# Side-chain changes in a nanobody against a TRASH domain protein

The target is a TRASH domain-containing protein from Verrucomicrobiae, and the sequence shown may be one domain of the full protein. Its binding site is built mostly from loops, with some helical residues, and mixes hydrophobic and charged side chains.

Target sequence: MNTIVIPLAIASLLLVSCKPTQSGTTTSAADASAKPYPLEVCLVSGEKLGEMGEPVVITHEGQQIKFCCKSCVPKFEKDPAKYLSKLK

Starting nanobody (VHH): QVQLVESGGGLVQAGGSLRLACIASGRTDDARYYAWFRQAPGKEREFVAAIRVVSDSTYYGESVKGRFTISRDNAKNTVYLQMNRLKPEDTAVYFCAADVFTISGGRYYPEDIFWGQGTQVTVSS

Computed backbone of the complex, before any changes:
């Protein structure tokens, strides 16, 4: 199972200090509260995540979503309800 | 359900060329790759070529590499197999196939393979 998730949970939302984004040690509160993506495949293409480089990760209306590559993002955005219905 | 309809088969002399077509309909958005397979009488079905939908990457069986070319016209939902320098051992029924995935209820169901009816290719010596 190849699950690469960058965000990490942070206890406080009021931090004024810089947070390292490249280390993956800091996550925004919105990302931490998103429902996790339940699959090891791209929601659009069905391709195994990680085979075409680092998965592309977005959050849509509180749901984390992963894609095999950038080219699947526009396809999802054209009809999000179509793909999101598959997760219910 | 994906429906696959092959055409373009026929009789050709050795050294000749044919172009097969496969028109796909139905759940084509859920296809991961399209492929051609062939089956000669009394033999097991043999992989010929495949094309990956997300990237258009192509793959070939060793017996056809360098002679056959798989391609797609996405606008027409059509997969092609260009067959050059045909040999008598290429004689077979050629089948189009689609590897279709399902995601439902947050679960992934891999490989549900759909097959066309096949088209006969006969290469005379």
């Amino acid at each position: 199972m190849n699950t690469i998730v960058i965000p990490l949970a942070i206890a406080s939302l009021l931090l004024v200090s810089c947070k390292p984004t490249q280390s993956g040690t800091t996550t925004s509160a919105a990302d931490a509260s998103a429902k996790p993506y339940p699959l090891e495949v791209c929601l659009v293409s069905g391709e195994k995540l990680g085979e075409m480089g680092e998965p592309v990760v977005i959050t849509h209306e509180g749901q984390q979503i992963k894609f095999c590559c950038k080219s699947c993002v526009p396809k999802f955005e054209k009809d999000p309800a179509k793909y999101l219905s598959k997760l219910k | 359900q994906v429906q696959l309809v092959e055409s373009g088969g026929g009789l050709v002399q050795a050294g000749g060329s044919l172009r097969l077509a496969c028109i796909a309909s139905g759940r084509t958005d859920d296809a991961r790759y399209y492929a051609w397979f062939r089956q000669a009488p009394g033999k097991e079905r043999e992989f010929v070529a495949a094309i990956r939908v997300v990237s258009d990457s192509t793959y070939y069986g060793e017996s056809v590499k360098g002679r056959f070319t798989i391609s797609r016209d996405n606008a027409k939902n059509t997969v092609y197999l260009q067959m050059n320098r045909l040999k008598p051992e290429d004689t077979a029924v050629y089948f189009c196939a689609a590897d279709v995935f399902t995601i439902s209820g947050g679960r992934y169901y891999p490989e549900d393979i759909f097959w066309g009816q096949g088209t006969q290719v006969t290469v005379s010596s």

Residues are numbered sequentially along each chain, without an antibody numbering scheme. All structures and binding outcomes here are computed, and none has been checked by experiment.

In the starting model, all three binder CDRs meet the target. In CDR1, D29 and D30 form salt bridges with target K82 and K86 respectively, and R32 rests on target G46. In CDR2, R52 pairs with target E47, while V54 lies against target S45, E47 and M52. CDR3 contributes the side chains of F101, I103 and Y108 and the backbone of G105 and G106.

Each trial alters the reference, meaning the best design so far, and is compared with it. The starting nanobody is the first reference.

## Trial 1: D30S

Predicted binding after D30S is far worse than that of the reference. In CDR1, D30 offers a negative charge to target K86. Serine is shorter and neutral, so it cannot keep that salt bridge. The variant has no reliable placement on the target, which leaves its contacts unknown, but the lost charge pair is a plausible cause. The change is dropped.

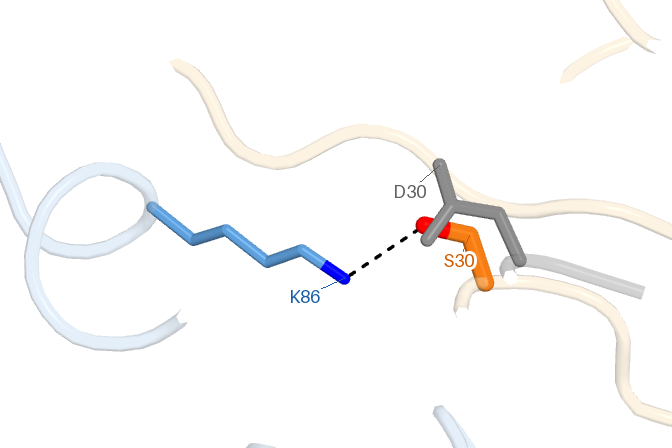
D30S beside target K86, with the old side chain in gray, the new one in orange and the target in blue. Only one of the repeated predictions is pictured each time, with dashes for its possible hydrogen bonds; the discussion ignores those that don't recur across predictions.

## Trial 2: G105T+G106R

With G105T+G106R, modelled binding suffers badly. Both CDR3 glycines hydrogen-bond through their backbone to the backbone of target K86, and without them no dependable complex emerges. Glycine allows close approach and backbone angles that other residues find costly, so added side chains may disrupt this arrangement. The trial cannot divide the blame between the changes, and neither is kept.

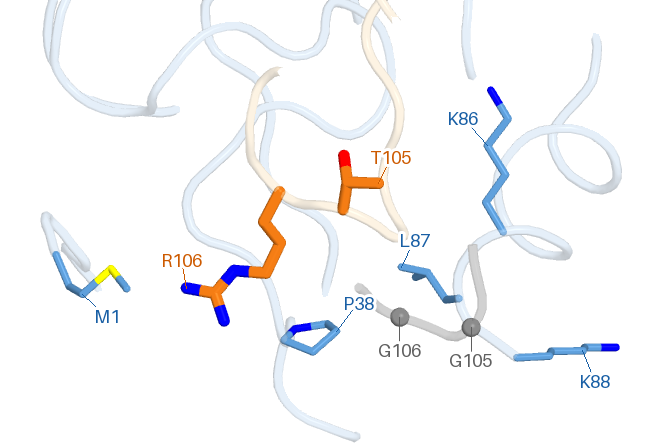
G105T+G106R laid onto the reference pose, near target P38, K86, L87 and K88.

## Trial 3: S104Y

Under S104Y, the computed interaction is essentially undisturbed. Serine at this CDR3 position only grazes target K86, and tyrosine does the same. The large ring finds no new partner, which suggests that it adds little to the interface. The reference keeps S104.

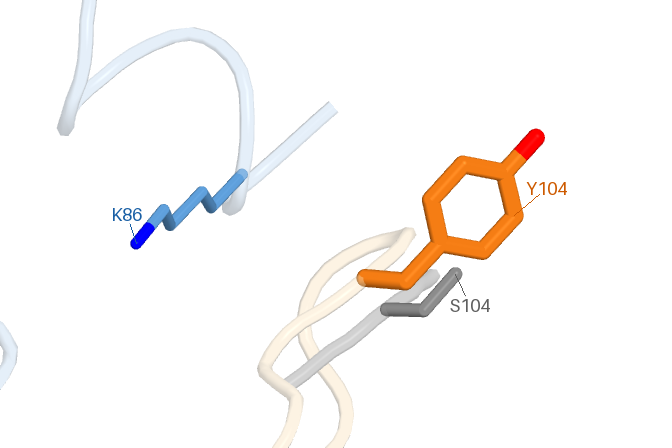
S104Y near target K86, with the old binder laid onto the new pose.

## Trial 4: S104G

S104G is expected to leave the binder holding the target less tightly. Glycine retains the same marginal contact with target K86, so the contacts do not explain the loss. One possibility is that a glycine directly before G105 and G106 makes CDR3 too flexible, raising the cost of settling into its bound shape. Serine stays.

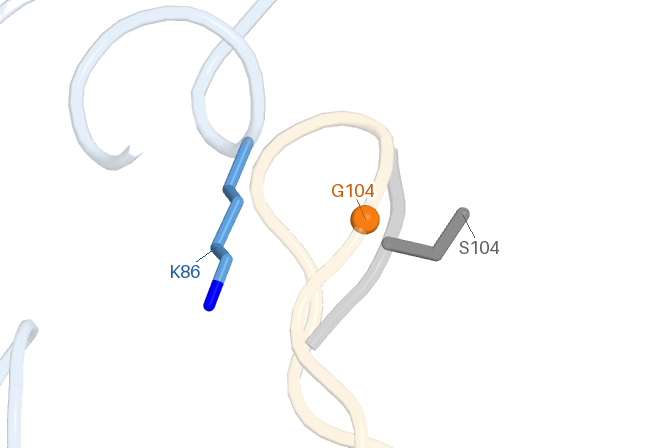
S104G near target K86, with the old binder superposed on the new pose.

## Trial 5: D29L+I103V

After D29L+I103V, predicted binding falls far below that of the reference. Leucine removes the CDR1 charge that pairs with target K82. Valine shortens the CDR3 side chain that nestles against target L39, L43 and K86. Either loss could matter, but the changes come together and the variant cannot be placed with confidence. Both are discarded.

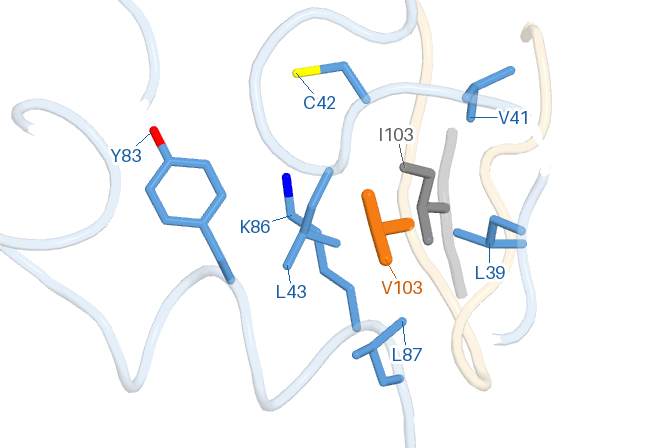
I103V laid onto the reference pose, among target residues including L39, V41, L43 and K86.

## Trial 6: R52H

With R52H, computed binding suffers severely. R52 in CDR2 lies along target E47 and forms a salt bridge with it. Histidine is shorter and mostly uncharged at neutral pH, so it probably supplies neither the reach nor the charge. The model finds no convincing bound arrangement, and R52 is retained.

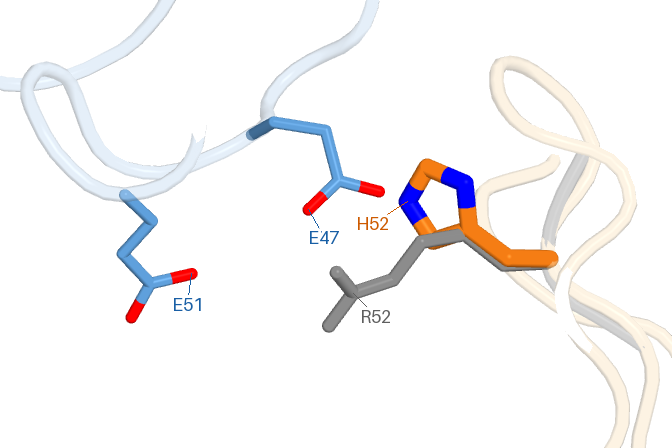
R52H laid onto the reference pose, with target E47 and E51.

## Trial 7: S104K

S104K leaves the predicted interaction about as it was. Like serine, lysine only brushes target K86, and bringing a positive charge near that target lysine carries no evident penalty. Taken with the tyrosine and glycine results, this suggests that having a side chain at 104 matters more than its identity. The reference is unchanged.

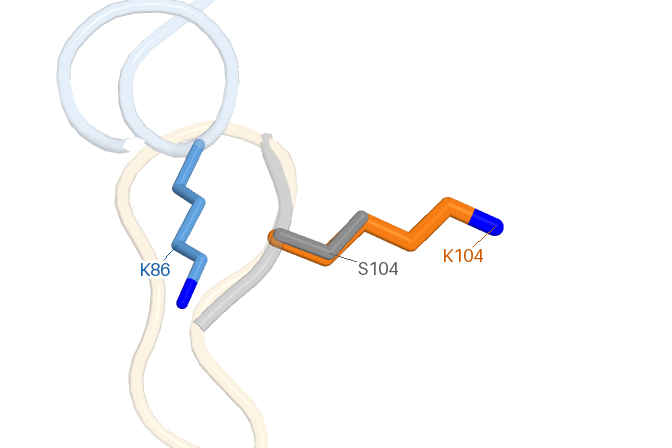
S104K beside target K86.

## Trial 8: Y108H

Y108H is predicted to make the binder hold the target much more tightly. Tyrosine at this CDR3 position rests against target V41, and histidine preserves that contact. In addition, binder I103 now reaches V41. A reasonable inference is that the smaller ring lets CDR3 settle more closely onto the hydrophobic patch, so part of the benefit may arise at a neighbouring residue. The Y108H variant becomes the reference.

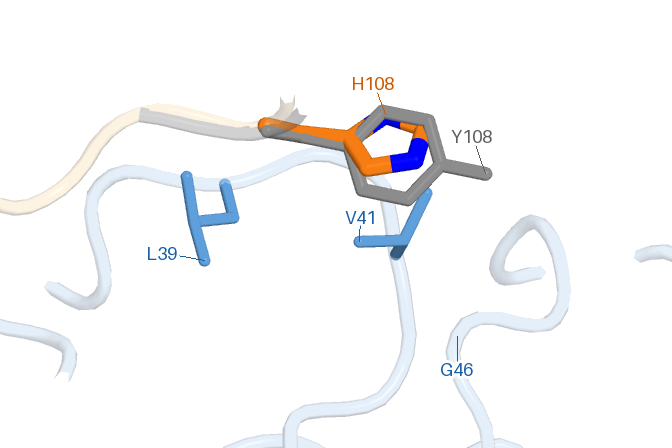
Y108H with target L39, V41 and G46.

## Trial 9: G106R

Modelled binding after G106R is far weaker than that of the new reference. G106 makes a backbone hydrogen bond with target K86, whereas the arginine variant has no trustworthy position on the target. Here G106R appears without G105T and is damaging by itself, probably because the close backbone approach cannot accommodate so large a residue. Glycine stays.

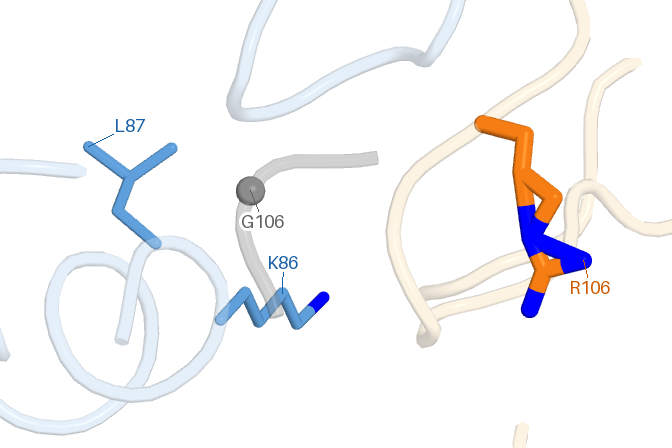
G106R laid onto the reference pose, beside target K86 and L87.

## Trial 10: V54I

With V54I, predicted binding suffers heavily. V54 in CDR2 fits against target S45, E47 and M52. Isoleucine has the same hydrophobic, branched character and just one more carbon, yet the variant's binding mode becomes uncertain. The space seems closely matched to valine, so even a conservative change may overfill it. V54 is kept.

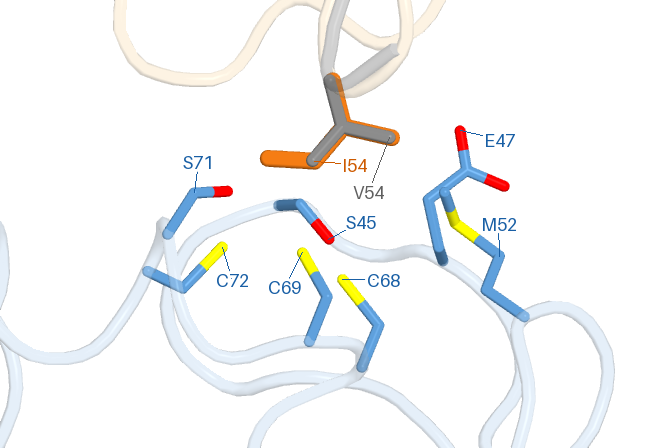
V54I laid onto the reference pose, among target residues including S45, E47, M52 and C68.

## Trial 11: F101Y+I103L

F101Y+I103L greatly undermines the computed interaction. In the reference CDR3, F101 covers target S45 and G46, while I103 meets target L39, V41, L43 and K86. Tyrosine adds a polar hydroxyl, and leucine moves a branch point without changing size. Either could spoil a close fit, but their effects cannot be separated here, and the new contacts are too uncertain to read. Neither is carried forward.

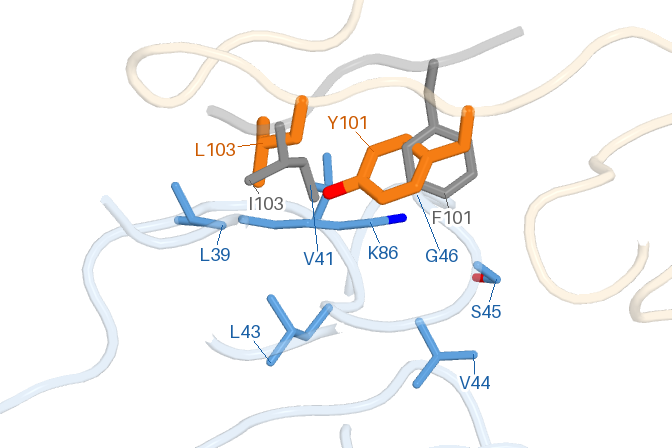
F101Y+I103L with target residues including L39, V41, L43, S45, G46 and K86.

## Trial 12: Y33R+I113Q

Y33R+I113Q is expected to leave the binder gripping the target more tightly. Y33 in CDR1 makes only glancing contact with target E47, and R33 has no persistent target partner. Position 113 in CDR3 has none before or after.

The gains appear elsewhere: binder R32 comes against target E47, R52 adds a salt bridge with target E51, and V54 reaches target C68. The changes may adjust how the loops sit, and the added positive charge may suit the nearby acidic residues. Neither change is tested alone, so the credit belongs to the pair. Both join Y108H in the reference.

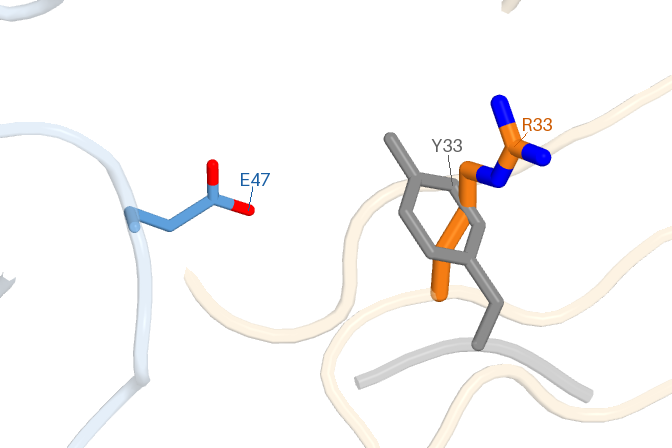
Y33R near target E47.

## Trial 13: V54F+F101L

Predicted binding after V54F+F101L is far poorer than that of the updated reference. V54 now sits among target S45, E47, M52 and C68, and F101 spans target V44, S45 and G46. Phenylalanine at 54 may crowd a space that already seems too small for isoleucine, while leucine at 101 gives up a flat aromatic face. No well-defined complex is available to distinguish these explanations, and the pair is dropped.

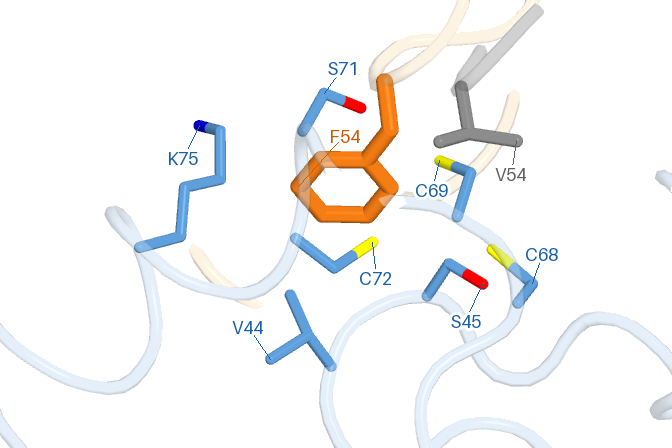
V54F with target residues including S45, C68, C69, S71 and C72.

## Trial 14: D30N+G106A

With D30N+G106A, modelled binding suffers greatly. Both original residues engage target K86, D30 through a salt bridge and G106 through the backbone. Asparagine keeps roughly the shape of aspartate but loses its charge, and alanine adds a methyl group where the chains come close. The variant cannot be positioned reliably. This agrees with D30S and G106R, though it does not show that either milder change is harmful alone. The reference stands.

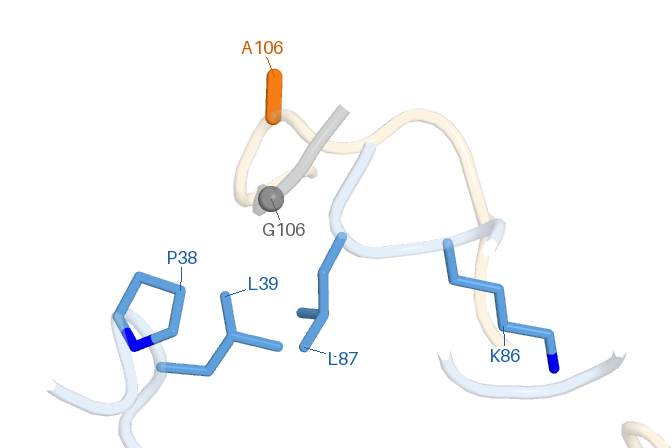
G106A laid onto the reference pose, near target P38, L39, K86 and L87.

## Trial 15: F101Y

F101Y strongly undermines the predicted interaction. The F101 ring lies over target V44, S45 and G46, and with tyrosine the bound arrangement is no longer clear. Since I103L is absent this time, the added hydroxyl is enough to do the damage. It may clash with the target loop or become buried without a hydrogen-bond partner. Phenylalanine stays.

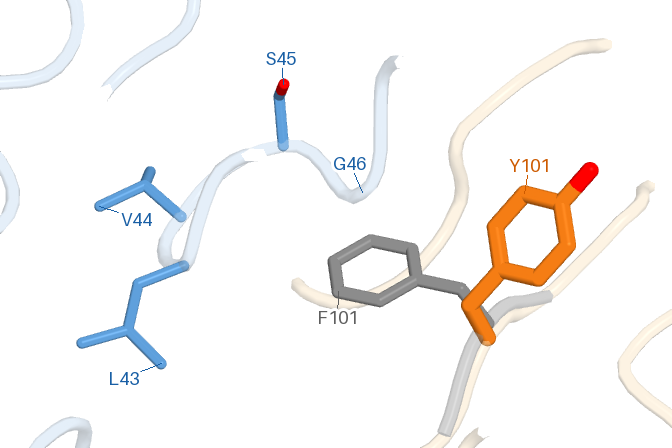
F101Y laid onto the reference pose, with target L43, V44, S45 and G46.

## Trial 16: G105D

G105D is computed to leave the binder holding the target far less tightly. G105 hydrogen-bonds to the backbone of target K86, and the aspartate variant yields no credible placement. An acid might seem a good match for target K86 and K88, but both replacements tried here, including threonine in its pair, are consistent with a need for glycine's small size or backbone freedom. The change is not kept.

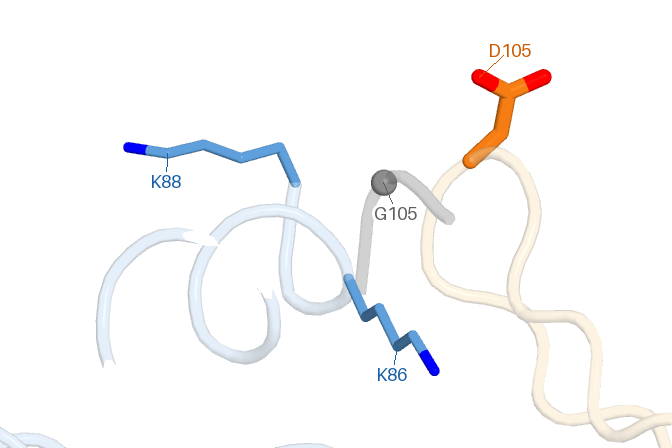
G105D near target K86 and K88.

## The final design: Y33R+Y108H+I113Q

The best design overall carries Y108H from trial 8 and Y33R+I113Q from trial 12. Its predicted binding is far better than that of the starting nanobody, and its interface is modelled with confidence.

Final sequence: QVQLVESGGGLVQAGGSLRLACIASGRTDDARRYAWFRQAPGKEREFVAAIRVVSDSTYYGESVKGRFTISRDNAKNTVYLQMNRLKPEDTAVYFCAADVFTISGGRHYPEDQFWGQGTQVTVSS

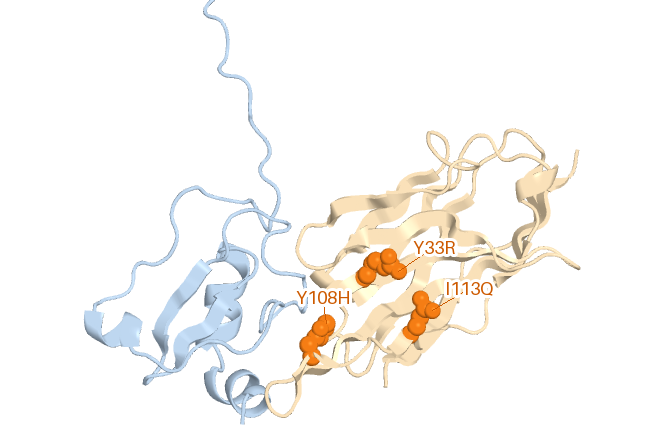
The whole final complex, with the target in pale blue, the binder in pale orange and the side chains that differ from the start as orange spheres.

## What this target wants from a binder

The predictions favor complementary charges in two regions. Acidic binder residues at 29 and 30 face target K82 and K86, while arginines at 32 and 52 face target E47, with R52 also reaching E51. Single changes support D30 and R52 most directly, so avoid shortening and neutralizing them.

They also favor closely fitted nonpolar side chains: valine at 54 against target M52 and C68, phenylalanine at 101 over target V44 to G46, and isoleucine at 103 on target L39, V41 and L43. Avoid extra bulk at 54 and a hydroxyl at 101. The case for I103 rests on its contacts, since it is changed only in pairs. At 108, histidine suits the spot beside target V41 much better than tyrosine.

Binder positions 105 and 106 are best left as glycines, pairing with the backbone of target K86. Position 104 accepts serine, tyrosine or lysine, but glycine is disfavored there. Outside the direct contacts, the predictions favor R33 and Q113 together, apparently because they help other binder residues engage the target.